The nanobody studied here covers a mostly helical surface of a NIPSNAP protein from Flavobacterium, where leucines lie among polar and charged side chains. All structures and outcomes below are computed predictions, untested by experiment.

Target sequence: MITCHLKYTIDPYLVSLFEQYGKLWIDLVNRFGGQHHGYFLPSEGANNIPYALFSFPSLAEYESYRKSILTDKECIEAFKLGEQSKCILSYEGTFLRPVLN

Starting nanobody: QVQLVESGGGLVQPGGSLRLSCVDSRSGSDPPLANWYRQAPGKERELVAALLSSGKTLYADSVKGRFTISRDNAKNTVYLQMRDLKPEDTAVYYCNLGLLGSDEDDPWGQGTQVTVSS

Co-folded model of the target and the binder:
């Protein structure tokens, strides 16, 4: 099990667009063999730093996911909307080994 | 040759309604990603609404709950229904029908002017 932690810097005036964008990826990650744990939007503190978490059974399955989404129509549309909305200024991903009970 | 024709703009009072249309003259097999943008004088063009091929929609915060994007595939037409119009909605509105691959190849239409004034 590998967990991807995404930290975004977004435009704080475009939070609703980012939220709608995130809901697209919850569905898409789940369709391609992942388990999406959700998007976590600013509530208190910094107003422009949301997070997302999702997991795959292995890095090999994550790599398969990454290849599949480059040619999938819905994923291409979602990427295009991310670019066109300009809600995401930058992001960083970290790959983590989960420890669960 | 791709031709996009926007129509339905005009002068309207605050609180009024307009429906914009975007006609794609090509015969379409699959519904494309459809977008409406607007540009007010002195501002950058901004995304207003999107309709994905899956049927899912996205709206800019400033129009959510007031504007509705839809399409009629039999007529190759995408609509933007605008309700409760406000002076800040005054802009030129553009449609863009995205195709898989590259949006750099898709031309922008001439746009349709919407003016909201008392």
């Amino acid at each position: 099990m590998i967990t991807c932690h995404l930290k975004y810097t977004i435009d704080p005036y475009l939070v609703s667009l980012f939220e709608q964008y995130g809901k697209l990826w919850i569905d898409l990650v789940n369709r391609f063999g992942g388990q999406h744990h959700g998007y976590f939007l600013p509530s208190e503190g910094a107003n422009n730093i949301p997070y997302a978490l999702f997991s795959f059974p292995s890095l090999a399955e994550y790599e398969s996911y990454r290849k599949s989404i480059l040619t999938d129509k819905e994923c291409i549309e979602a990427f295009k909307l991310g670019e066109q909305s300009k809600c995401i200024l930058s992001y960083e991903g970290t790959f983590l080994r989960p420890v669960l009970n | 040759q791709v031709q996009l024709v926007e129509s339905g703009g005009g002068l309207v009072q605050p609180g009024g309604s307009l429906r914009l249309s975007c006609v794609d003259s090509r015969s379409g097999s699959d519904p494309p990603l459809a977008n409406w943008y607007r540009q007010a004088p002195g501002k950058e063009r901004e995304l207003v609404a999107a309709l994905l091929s899956s049927g899912k929609t996205l709206y800019a915060d400033s129009v959510k709950g007031r504007f509705t994007i839809s399409r009629d595939n039999a007529k190759n037409t995408v609509y933007l229904q605008m309700r409760d119009l406000k002076p800040e909605d005054t802009a030129v509105y553009y449609c863009n029908l995205g195709l898989l691959g590259s949006d750099e190849d898709d031309p922008w239409g001439q746009g349709t002017q919407v003016t909201v004034s008392s």

Numbering runs sequentially along each chain, without an antibody scheme. The binder's CDR2 lies across target Q20, L24 and L81, CDR1 meets target E77 and K80, and CDR3 reaches target K73. Each design makes swaps in the working design, the best binder so far, and is compared with it.

## Design 1: L58N+D103Q

In CDR2, L58 rests against target Q20 and L24, while D103 in CDR3 grazes target K80. The pair of swaps is computed to be strongly unfavorable. No reliable pose emerges, perhaps because polar asparagine is a poor cover for the target's leucine.

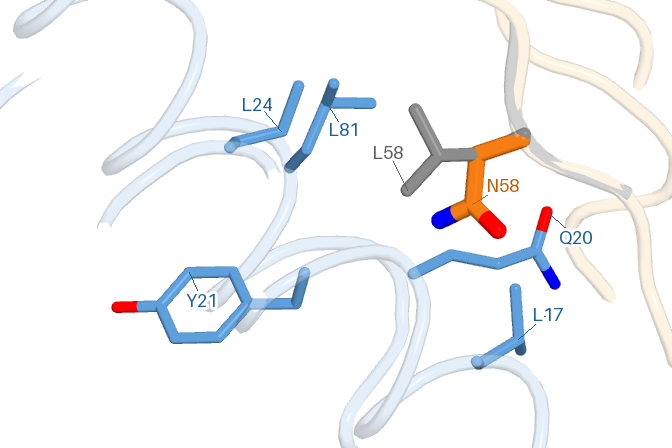
L58N overlaid on the earlier pose near target Q20, L24 and L81, with the old side chain gray, the new one orange and target residues blue. Here and below, any dashes link polar atoms that lie close in one sampled model; the discussion ignores those that don't recur across predictions.

## Design 2: A34E+Y59V

A34 in CDR1 has no lasting target contact, and Y59 in CDR2 hydrogen-bonds to target Q20 through its backbone. The result is computed to be favorable and becomes the working design. V59 keeps that bond, and E34 makes no steady contact. In the framework, D61 trades a hydrogen bond to target S16 for contacts with target L14 and the V15 backbone, while binder K64 bonds to S16. The benefit may therefore be indirect.

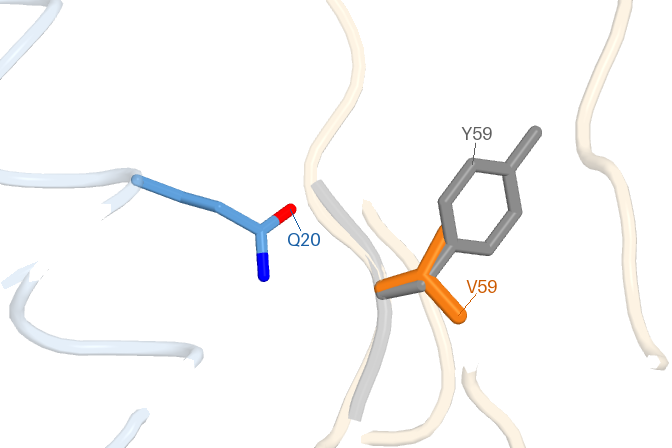
Y59V beside target Q20.

## Design 3: L100Q+D106S

Both positions are in CDR3, where L100 leans on target I76 and D106 forms a salt bridge with target K80. This design is computed to be neutral and is set aside. Q100 reaches target K73 as well as I76, while S106 gives up the bridge, which is either dispensable here or compensated.

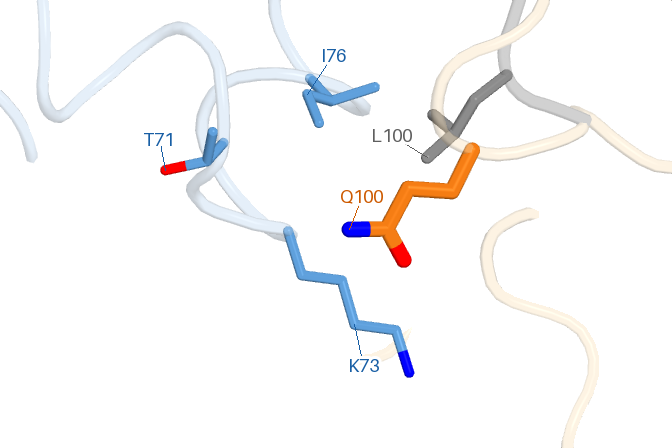
L100Q with target T71, K73 and I76.

## Design 4: L33I+S53T

L33 in CDR1 sits against target E77, K80 and L81; S53 in CDR2 touches target K73 and hydrogen-bonds to E77. The computed effect is neutral, so neither swap is kept. T53 preserves the bonds, and binder L52 and L100 gain packing on E77, but I33 loses L81 and binder Y37 leaves target Q84. Gains and losses may cancel.

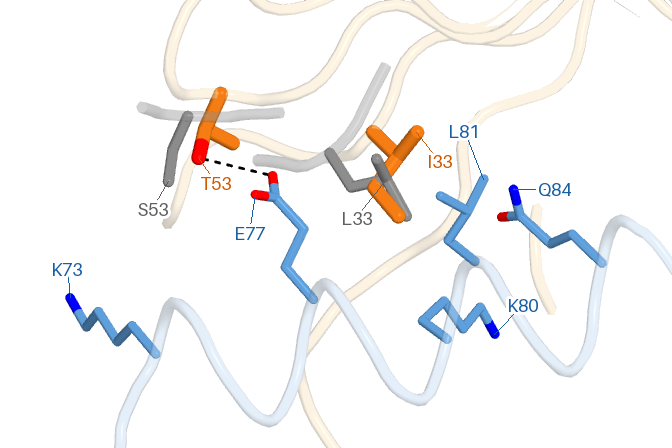
L33I+S53T with target K73, E77, K80, L81 and Q84.

## Design 5: D30R+N35S

These CDR1 residues make only glancing contacts, D30 with target K73 and N35 with target L81 and Q84. Replacing them is computed to be unfavorable. Neither new residue engages the target steadily, and the binder's D106 salt bridge disappears. Serine may be too short, or arginine unwelcome near a lysine.

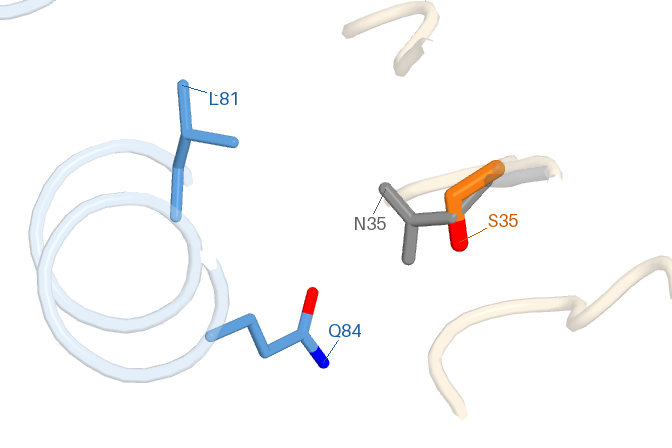
N35S near target L81 and Q84.

## Design 6: P31F+L58F

The backbone of P31 in CDR1 hydrogen-bonds to target K73, and L58 covers target Q20, L24 and L81. The design is computed to be strongly unfavorable. F58 retains all three neighbors, but F31 loses its bond, and binder L33, A50 and D106 shed contacts. Removing proline may loosen the loop, or the ring at 58 may displace the binder.

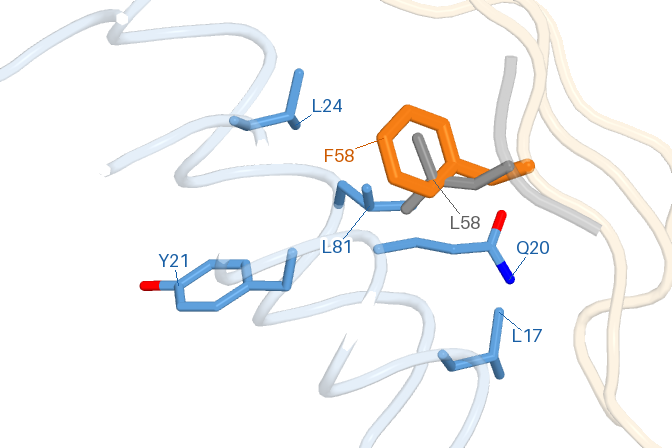
L58F among target L17, Q20, Y21, L24 and L81.

## Design 7: L52Q+V59I

L52 in CDR2 spans target L24 and L81, and V59 supplies the backbone bond to target Q20. Together the swaps are computed to be strongly unfavorable. Both new residues keep those contacts, although binder P31 and D106 lose theirs. Placing a polar amide against two leucines is a plausible cost.

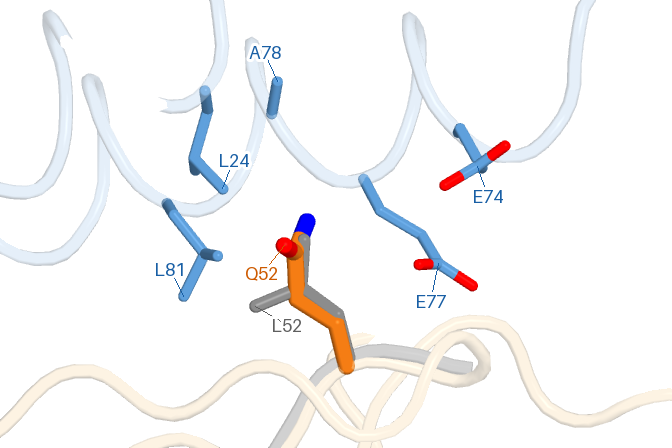
L52Q with target L24, E77 and L81.

## Design 8: L52K+V59F

The same positions change, L52 on the target's leucines and V59 at target Q20. The computed outcome is strongly unfavorable, with no dependable pose. Burying lysine's charge on a nonpolar patch would be costly, though F59 may contribute.

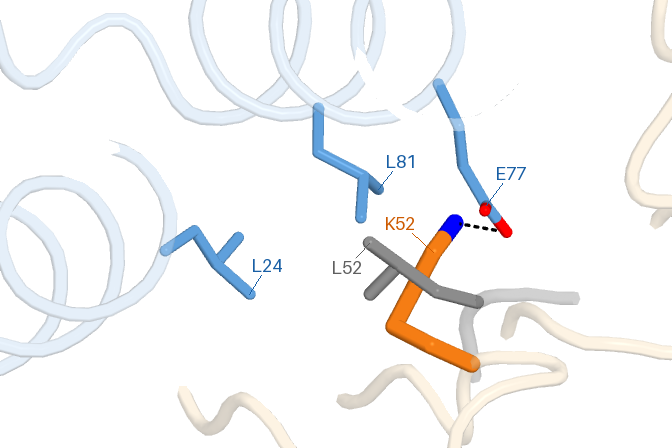
L52K with target L24, E77 and L81.

## Design 9: L33I+G101F

L33 contacts target E77, K80 and L81, whereas G101 in CDR3 has no stable partner. This combination is computed to be favorable, and both swaps enter the working design. I33 holds the same neighbors, F101 settles against target K73 and I76, and binder L100 extends to E77 and K80, although binder Y37 and A50 lose contact. The ring probably helps by covering isoleucine and lysine's hydrocarbon stem, but its effect is not isolated.

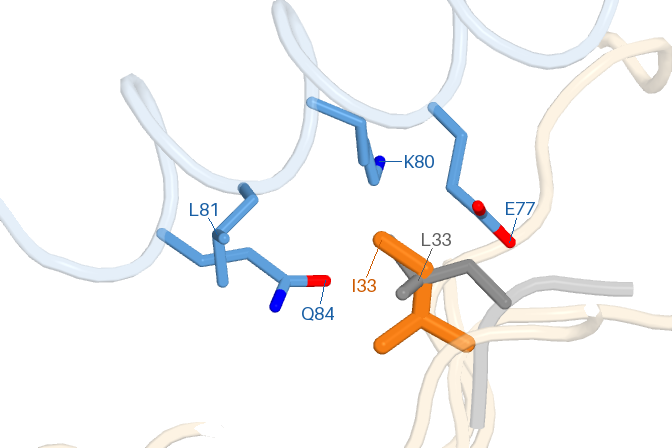
L33I with target E77, K80, L81 and Q84.

## Design 10: G28S+S53T

G28 in CDR1 makes no sustained contact, while S53 bonds to target E77 through backbone and side chain. The pair is computed to be strongly unfavorable. T53 keeps the bonds and S28 stays unengaged, but binder I33 slips off target K80 and L81. Threonine's extra methyl may shift the loops, yet design 4 tolerated it, so the cause is uncertain.

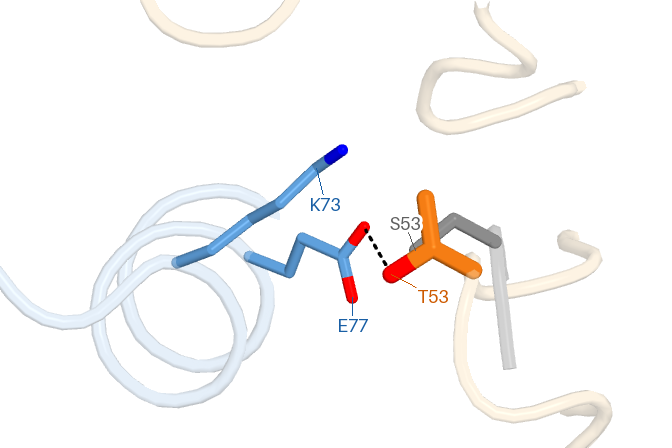
S53T with target K73 and E77.

## Design 11: L100N+F101L

L100 lies along target I76, E77 and K80, and F101 against target K73 and I76. Changing both is computed to be unfavorable. N100 only brushes K80, L101 retains I76 alone, and binder I33 loses contacts too. The smaller side chains seem to leave this helix less well covered.

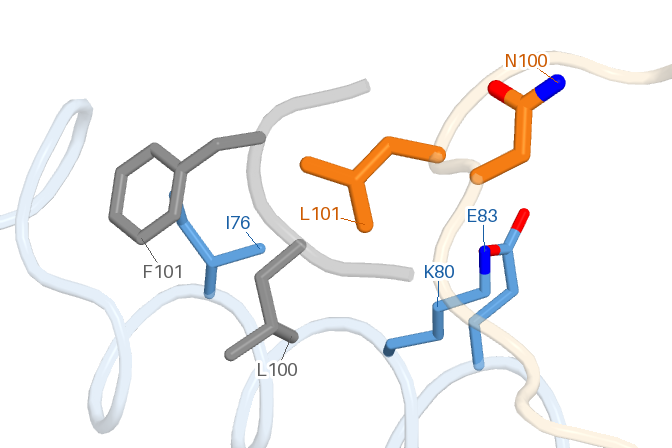
L100N+F101L near target I76, K80 and E83, with the old binder overlaid on the new pose.

## Design 12: L52R+V59S

L52 now touches target L24 and E77, and V59 still bonds to target Q20. These swaps are computed to be strongly unfavorable, and the pose becomes uncertain. Arginine could in principle pair with E77, but it probably suits the neighboring leucine poorly.

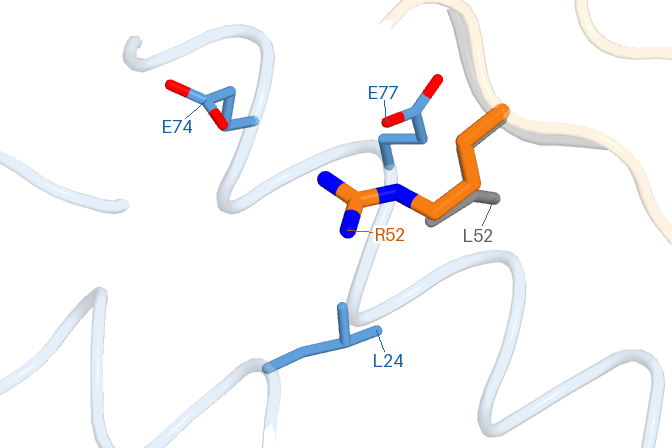
L52R overlaid on the earlier pose near target L24, E74 and E77.

## Design 13: P32A+L58V

P32 in CDR1 lacks a steady contact, and L58 packs against target Q20 and L81. The change is computed to be favorable, giving a new working design. V58 keeps both neighbors, and A32 lightly touches target E77. A compact nonpolar side chain or a freer loop may fit better, but the contacts hardly explain the gain.

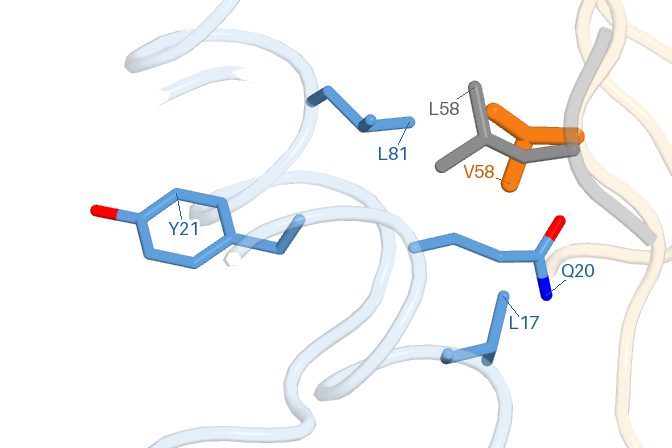
L58V among target L17, Q20, Y21 and L81.

## Design 14: L52K+F101L

L52 rests on target L24 and E77, and F101 on target K73 and I76. The outcome is computed to be strongly unfavorable. As in design 8, lysine at 52 comes with no trustworthy pose, this time with V59 intact, which points toward the charge as a problem.

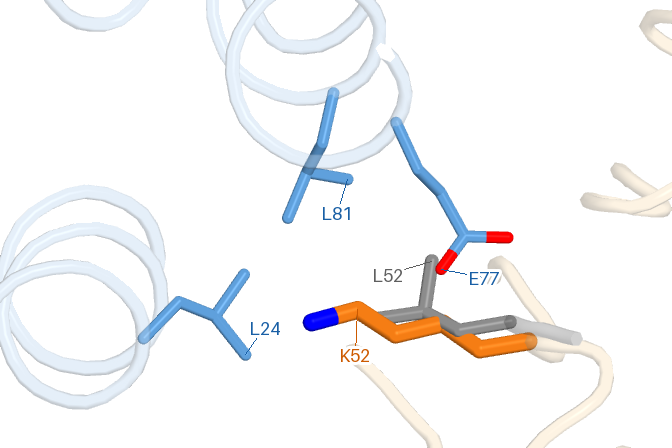
L52K overlaid on the earlier pose near target L24, E77 and L81.

## Design 15: L52I+F101E

The swaps replace L52, against target L24 and E77, and F101, against target K73 and I76. They are computed to be strongly unfavorable. I52 loses L24, and E101 finds no stable partner despite the nearby lysine. Leucine's shape may matter as well as its hydrophobicity, though losing the ring could also account for the result.

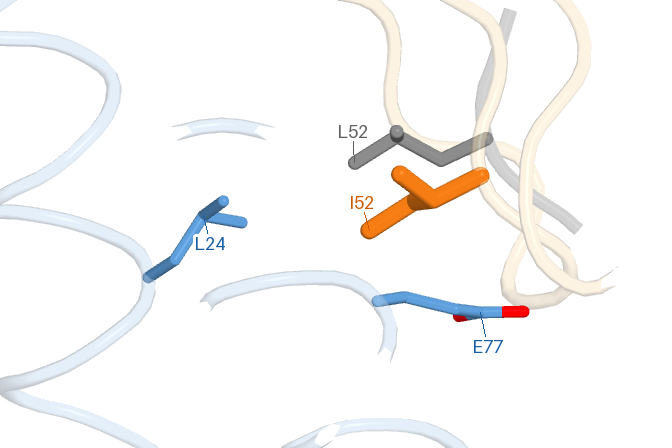
L52I with target L24 and E77.

## Design 16: V58I+G98A

V58 contacts target Q20 and L81, while G98 in CDR3 skims target K80 and Q84. The computed result is neutral, and the working design stands. Both positions keep their contacts, though the binder's D106 salt bridge is lost. There appears to be room for an extra carbon at each.

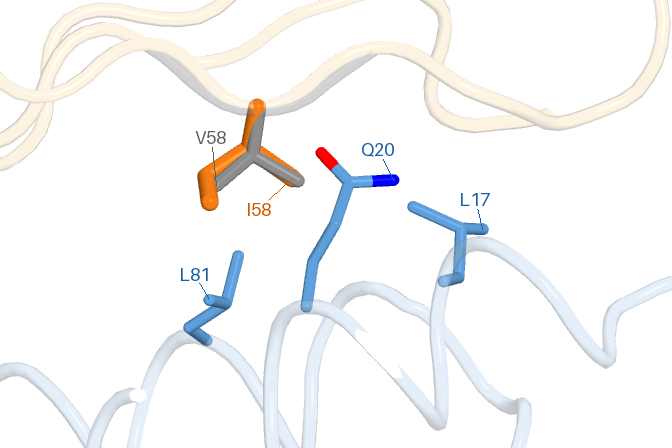
V58I with target L17, Q20 and L81.

## Design 17: G28S+V58I

G28 has no regular partner, and V58 adjoins target Q20 and L81. This pair is computed to be neutral and is not adopted. Contacts are unchanged. The apparent tolerance of S28 suggests that design 10 suffered from T53 in that background, or from the combination.

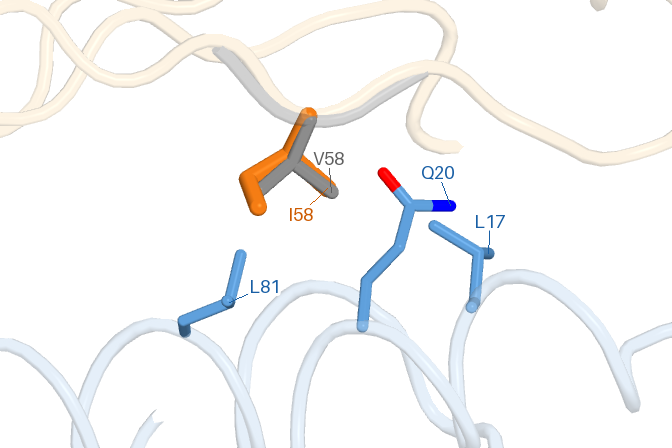
V58I beside target L17, Q20 and L81.

## What the target wants

The best binder is design 13, carrying P32A+L33I+A34E+L58V+Y59V+G101F. It is computed to be far more favorable than the start, with a confidently predicted interface.

Final nanobody: QVQLVESGGGLVQPGGSLRLSCVDSRSGSDPAIENWYRQAPGKERELVAALLSSGKTVVADSVKGRFTISRDNAKNTVYLQMRDLKPEDTAVYYCNLGLLFSDEDDPWGQGTQVTVSS

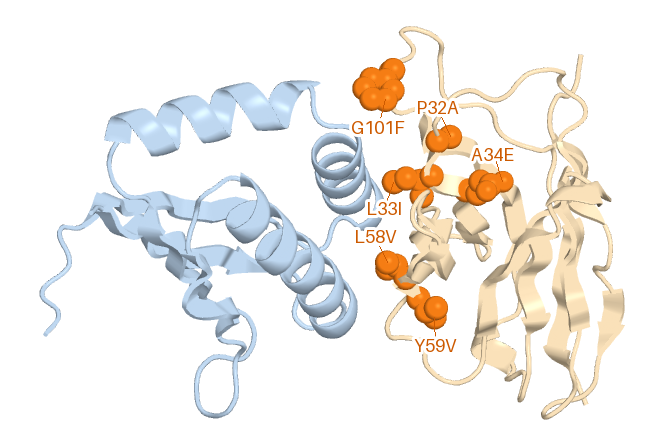
The final complex, with the target pale blue, the binder pale orange and side chains that differ from the start as orange spheres.

The predictions favor nonpolar cover over the target's helices: leucine at binder position 52 against target L24 and E77, valine or isoleucine at 58 against target Q20 and L81, and isoleucine at 33 against target E77, K80 and L81. In CDR3, they favor leucine at 100 and phenylalanine at 101 over target K73, I76, E77 and K80.

Polar contacts surround this packing. Binder S53 bonds to target E77, N35 to target Q84, the backbone of 59 to target Q20, and D61 and K64 to the target's V15–L17 stretch. Binder K56 pairs with target D27, whereas the bridge from binder D106 to target K80 appears less important.

Because swaps came in pairs, individual verdicts remain inferences. The predictions argue most consistently against replacing binder L52, especially with a positive charge. They also discourage asparagine or phenylalanine at 58, threonine at 53 once F101 is present, and giving up the aromatic ring at 101.